A tryptophan on a helix, with a lysine and arginines farther along, was the landmark of this site. It belonged to an anti-sigma factor antagonist from a Chloroflexota bacterium, and the binder was a nanobody.

The target: MVETTQFDKVDVIKASGRIDSHTAPELKEAFDGLLEKKRYSLVIDMSEIDFLSSSGVWVLLETQKRCRRRKRGDLVIASANDNIQKTLDLAGLMHFMKMYEDVDAAVGSF

The starting nanobody: QVQLVESGGGLVQVGGSLRLSCVVSGSISSNNWMGWYRQAPGKRREMVADIASDGMTVYAGSVKGRFTISRDNAKKTSYLQMNNVKPEDTGVYYCRLLDPHMYWGQGTQVTVSS

Backbone model:
């Protein structure tokens, strides 16, 4: 469901399937683990996510806030499909979060 | 149950000021976001400002420098100070709580007149 890959100073978190109230805690634990290790340059790879609930949105916002504190880093989004982009737009995140076409572009933004 | 009640809307002249308030009732987590959105007739609802429990803020480009969001955690209340209002600021303003469930108020009308 959730996998992490490290590219030097950037970590890519890949999640798959549905991110809802039952599954969002697993995603949060993955992010929290990286933040505890002082890893603040994060990419969420959404290429295999087909649903994102308000619980998932909250996890993204809280993680990004913790990454950006004192300008330490950021959480950016890679490979969100049209339906997920629609969800992010409706949640008001399209202007707040940086989105990239693929993981390589997102990693390169750091 | 969590409920959001907006107040402070009304008629305001171009260049004037107005302050909106949103009071949250019910049990909420200590880590949340309180935001303000607006919707003009015939347009999509858009984000105006958002504020985290620790005070981090985000603003839409169209209101930056004119509007200020703030919050009182003890009162579970967010405020939107609207200064130097313009006709395009007219619309229904909704408060939103994200905790991690998403809750919306019923909205308060702001009308900017010349």

Every structure and binding effect here was computed, not measured. Numbering runs sequentially along each chain, without an antibody scheme.

At the start, the binder's N31, L98 and P100 surrounded that tryptophan, target W58. Binder W33 lay across target L61 and K65, CDR2 faced target K65, R69 and F96, and the framework reached target D89, A91 and G92. Each mutant was made from the best design so far, the incumbent, and compared with it.

## Mutant 1: position 100

Given P to L at position 100, in CDR3, predicted binding stayed about level. Proline had rested against target S55 and W58, its backbone hydrogen-bonded to target S54. Leucine still touched the tryptophan and made a backbone bond to target S55 instead, apparently an even trade. Proline stayed.

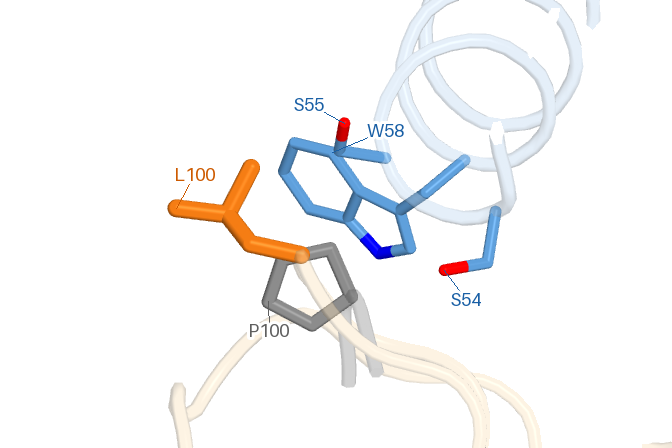
P to L at position 100, with the old side chain gray, the new one orange, and target S54, S55 and W58 blue. Each close-up shows one of several predicted models, with close polar atoms joined by dashes; the text follows the consensus of the predictions, so the two can differ.

## Mutant 2: position 100

P to E at position 100 was a probable impairment. The mutant could not be placed reliably on the target, so I can only infer that a charged side chain suited the face of target W58 less than proline's nonpolar ring.

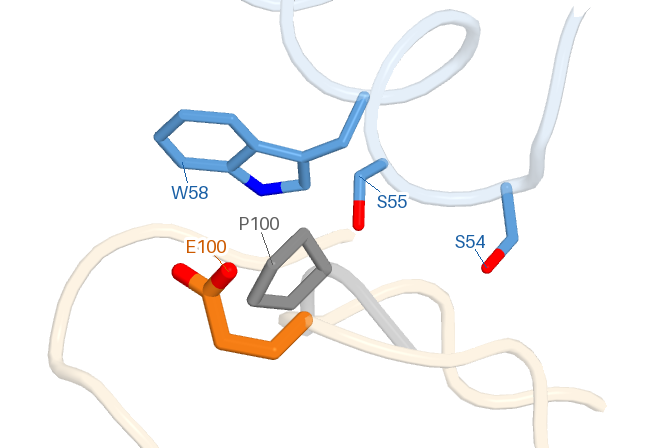
P to E at position 100, overlaid on the earlier pose, with target S54, S55 and W58.

## Mutant 3: position 56

I'd call M to G at position 56 a loser for predicted binding. This CDR2 methionine had leaned on target K65. With glycine the binding geometry became uncertain, perhaps because nothing remained here to cover the lysine's hydrocarbon stem.

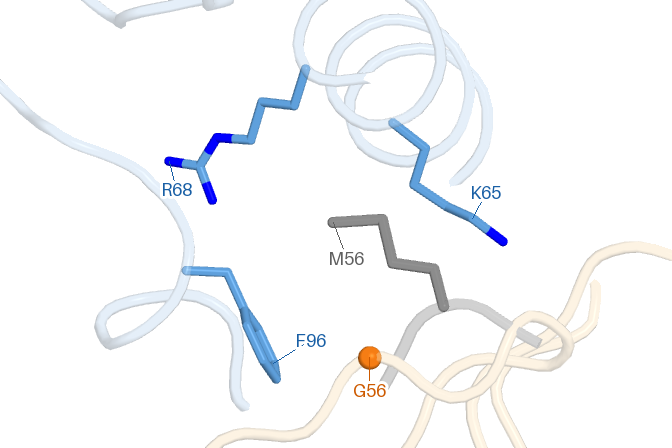
M to G at position 56, with target K65, R68 and F96.

## Mutant 4: position 100

Following P to G at position 100, the modelled complex showed impaired binding and no dependable arrangement. Since leucine had been tolerated, the likely trouble was losing nonpolar bulk against target W58, possibly along with a floppier loop.

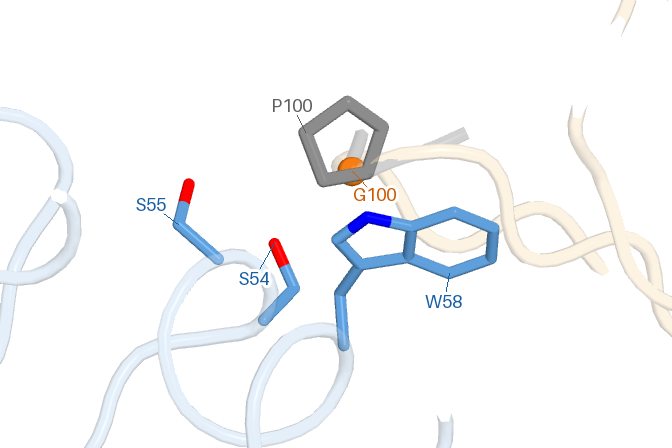
P to G at position 100, with target S54, S55 and W58.

## Mutant 5: position 54

D to Q at position 54 made predicted binding weaker. This CDR2 aspartate had formed salt bridges with target K65 and R69. Glutamine is polar but uncharged, which may explain why the mutant found no convincing fit.

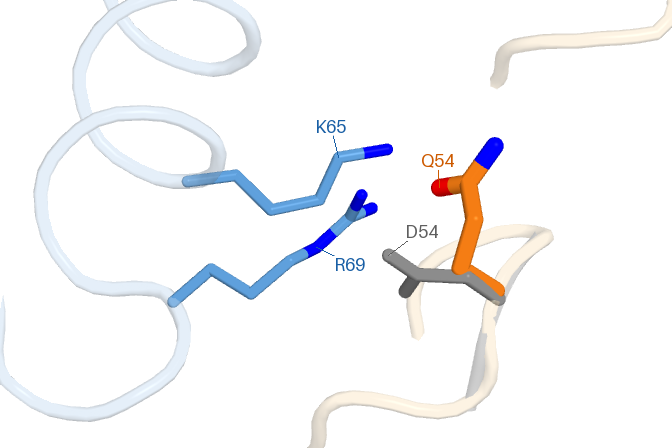
D to Q at position 54, overlaid on the earlier pose, with target K65 and R69.

## Mutant 6: positions 54 and 98

With D to Q at position 54 and L to F at position 98, computed affinity fell. In CDR3, L98 had nestled against target S54 and W58, and the new contacts were uncertain. The glutamine had already hurt alone, so I could not blame the phenylalanine.

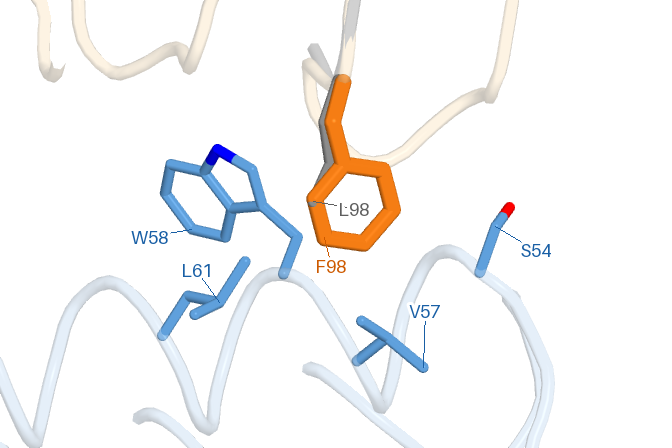
L to F at position 98, overlaid on the earlier pose, with target S54, V57, W58 and L61.

## Mutant 7: position 58

Given V to I at position 58, predicted binding rose. Both side chains sat against target F96, and isoleucine's extra carbon plausibly filled the space between CDR2 and that ring more snugly. This mutant became the incumbent.

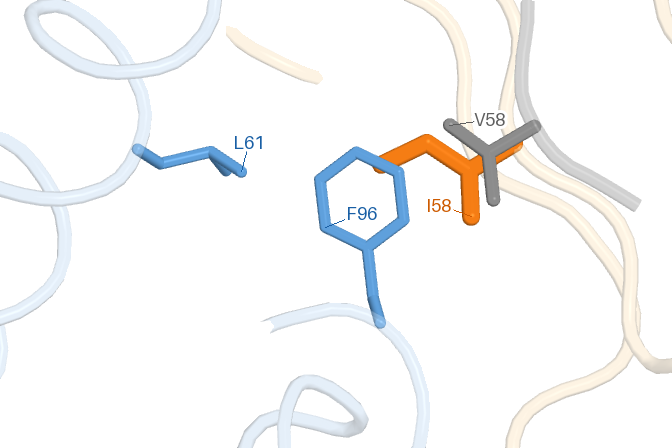
V to I at position 58, with target L61 and F96.

## Mutant 8: position 58

I to F at position 58 was a probable impairment. Phenylalanine kept the contact with target F96 but added none, while the binder's framework M47 lost touch with target G92. In this setting, the ring may have nudged the framework away. Isoleucine stayed.

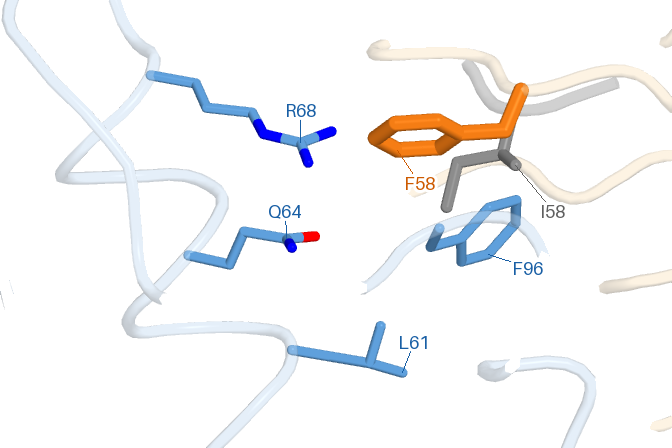
I to F at position 58, with target L61, Q64, R68 and F96.

## Mutant 9: position 100

I'd call P to E at position 100, now alongside binder I58, a heavy loser for predicted binding. Proline's fit against target S55 and W58 gave way to an unresolved placement, again suggesting that a carboxylate was unwelcome there.

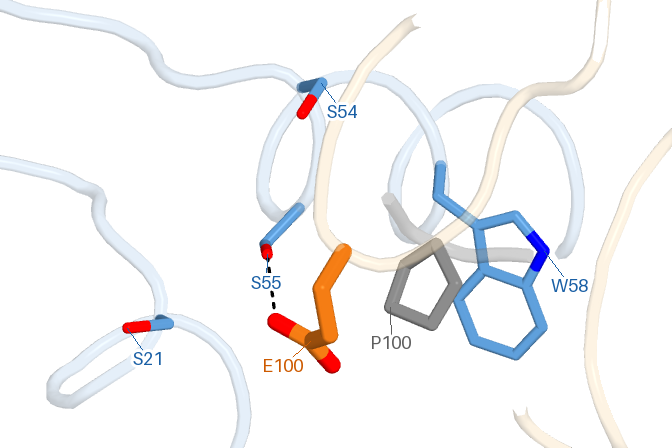
P to E at position 100, with target S21, S54, S55 and W58.

## Mutant 10: positions 52 and 98

Following A to G at position 52 and L to E at position 98, the modelled complex showed greatly impaired binding and no trustworthy geometry. In CDR2, A52 had only grazed target K65, whereas L98 had pressed on target S54 and W58. I suspect the charge beside the tryptophan, but neither mutation was tested alone.

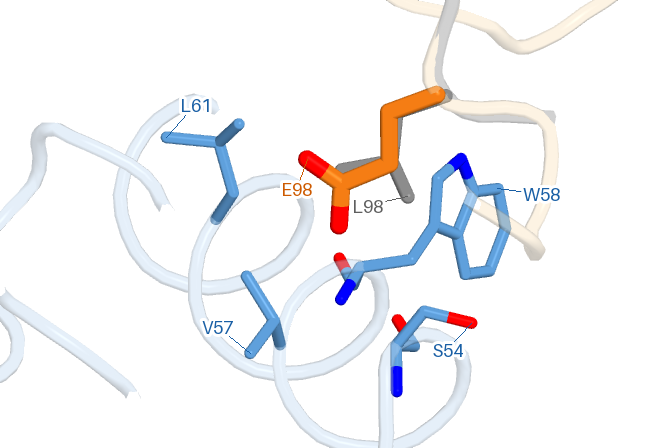
L to E at position 98, overlaid on the earlier pose, with target S54, V57, W58 and L61.

## Mutant 11: position 54

D to A at position 54 made predicted binding far weaker and left the docking in doubt. Alanine could not replace the salt bridges to target K65 and R69. Together with the glutamine result, that pointed to a need for negative charge.

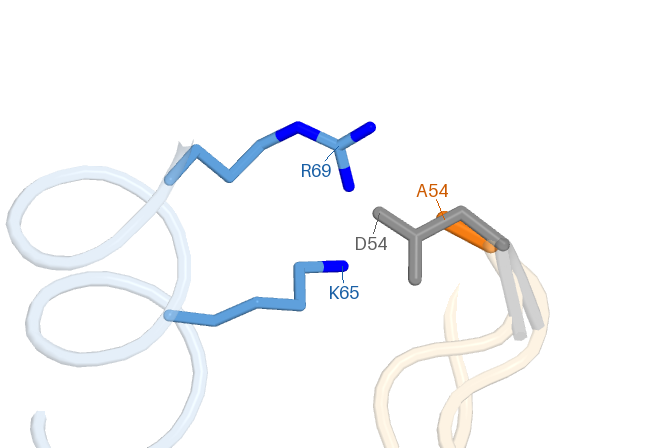
D to A at position 54, overlaid on the earlier pose, with target K65 and R69.

## Mutant 12: position 100

With P to F at position 100, computed affinity stayed about where it was. Phenylalanine kept target S55 and W58, shifted the backbone hydrogen bond from target S54 to S55, and reached target S21, A24 and P25. The contacts did not explain why this wider footprint earned nothing. Proline remained.

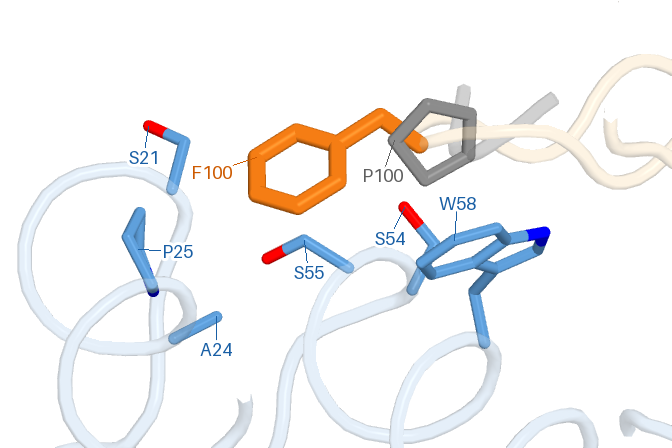
P to F at position 100, with target S21, A24, P25, S55 and W58.

## Mutant 13: positions 54 and 100

Given D to Y at position 54 and P to Y at position 100, predicted binding dropped sharply, with no credible placement. Losing the charge opposite target K65 and R69 could have been enough, so the effect of tyrosine beside target W58 remained unknown.

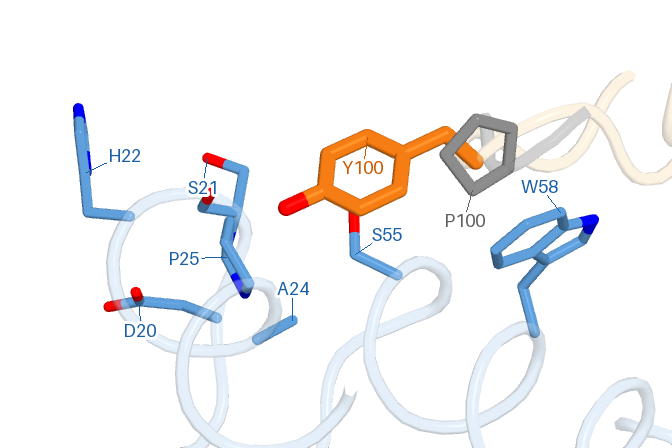
P to Y at position 100, overlaid on the earlier pose, with target residues including S21, S55 and W58.

## Mutant 14: position 50

D to E at position 50, in CDR2, was a probable wash. Aspartate had brushed target L61, and glutamate brushed target L93 instead. With the same charge and only marginal contact, little seemed at stake, and the incumbent held.

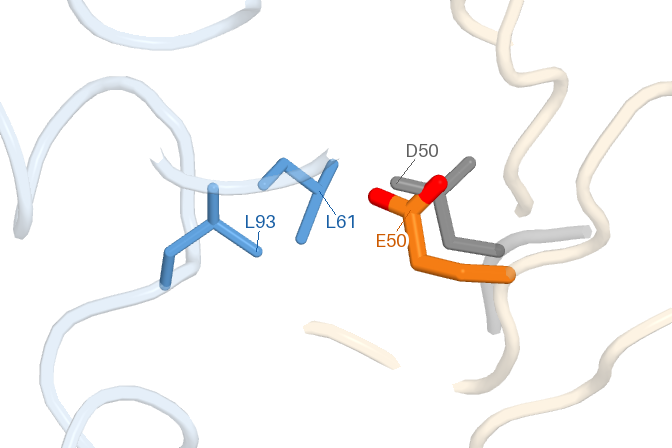
D to E at position 50, with target L61 and L93.

## Mutant 15: position 56

I'd call M to Y at position 56 a big winner for predicted binding. Methionine had rested on target K65; tyrosine lay against both K65 and R69, and binder L98 picked up target V57. An aromatic ring can cover long basic side chains and attract their charges, a reading that also fitted the loss with glycine. This became the incumbent.

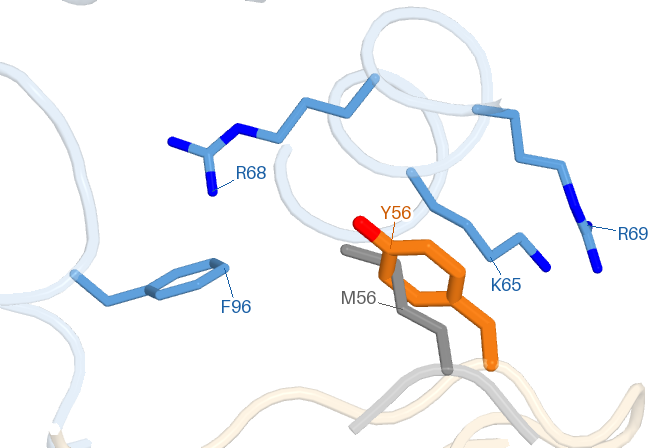
M to Y at position 56, with target K65, R68, R69 and F96.

## Mutant 16: position 100

Following P to E at position 100 on this incumbent, the modelled complex showed severely impaired binding. Proline had still engaged target S54, S55 and W58, while the glutamate mutant had no well-defined fit. The improved CDR2 evidently could not compensate.

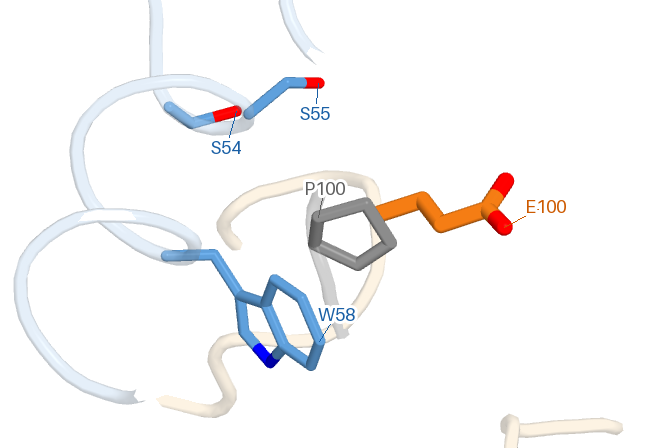
P to E at position 100, overlaid on the earlier pose, with target S54, S55 and W58.

## Mutant 17: positions 29 and 58

S to G at position 29 and I to F at position 58 together made predicted binding stronger, and both were carried forward. Position 29, in CDR1, had no lasting target contact before or after. Isoleucine had met only target F96, but phenylalanine now also reached target L61, Q64, K65 and R68. The binder's framework E46 came against target H95 and hydrogen-bonded to it.

Why had the same phenylalanine lost in mutant 8? Binder Y56 may since have helped seat the ring, or the glycine may have acted indirectly. No mutant separated those possibilities.

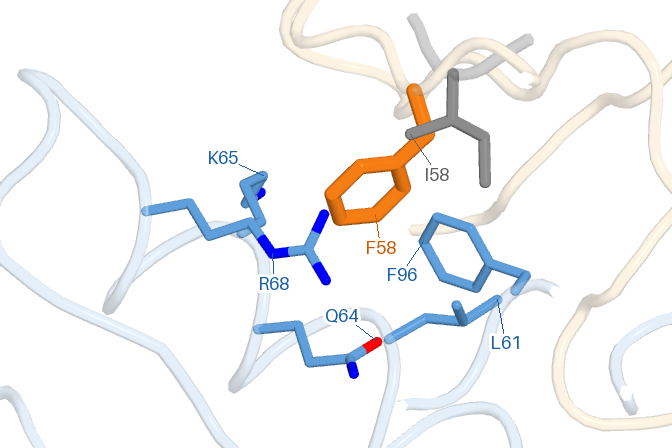
I to F at position 58, with target L61, Q64, K65, R68 and F96.

## Mutant 18: position 32

With N to D at position 32, computed affinity hardly moved. Both versions of this CDR1 residue merely skimmed target W58, presumably too lightly for the charge to matter. The mutation was not kept.

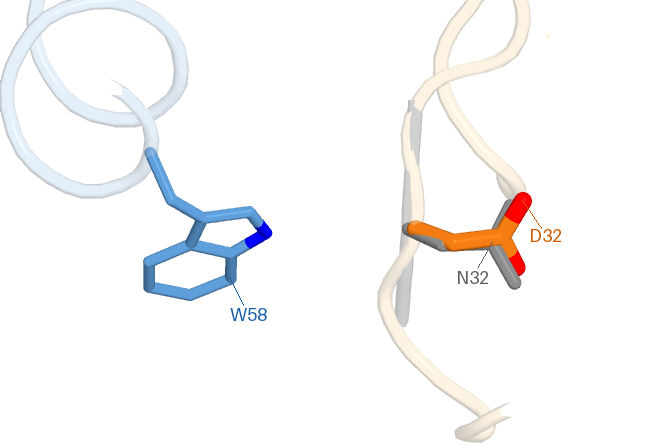
N to D at position 32, with target W58.

## The overall best

Mutant 17 finished on top, with predicted binding far better than at the start. It carried S to G at position 29, M to Y at position 56 and V to F at position 58.

Its sequence: QVQLVESGGGLVQVGGSLRLSCVVSGSIGSNNWMGWYRQAPGKRREMVADIASDGYTFYAGSVKGRFTISRDNAKKTSYLQMNNVKPEDTGVYYCRLLDPHMYWGQGTQVTVSS

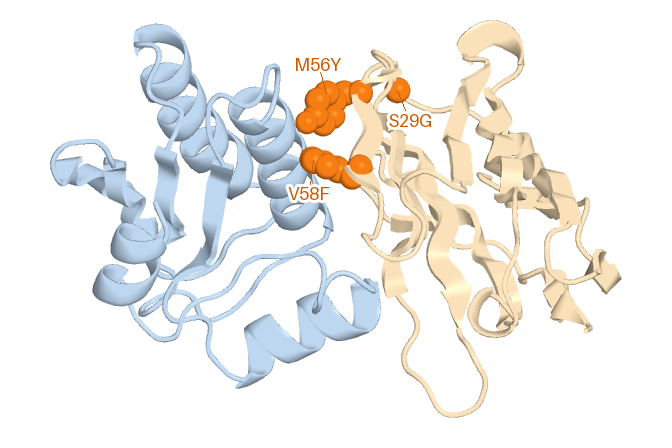
The final complex, with the target pale blue, the binder pale orange and the changed side chains as orange spheres.

So what did this target want? Opposite its K65 and R69, the predictions favored aspartate at binder position 54 and tyrosine at 56, pairing charge with aromatic cover. Against target F96, they favored a hydrophobic residue at binder position 58: isoleucine at first, and phenylalanine in the company of binder Y56 and G29.

Around target W58, they favored nonpolar side chains, with leucine retained at binder position 98 and proline, leucine or phenylalanine about equal at 100. The binder's N31, W33 and framework contacts, including its R44 salt bridge to target D89, also carried the interface but were never varied. The predictions argued against neutralizing binder position 54, trimming 56 or 100 to glycine, and placing glutamate against the tryptophan at 100 or, less certainly, 98.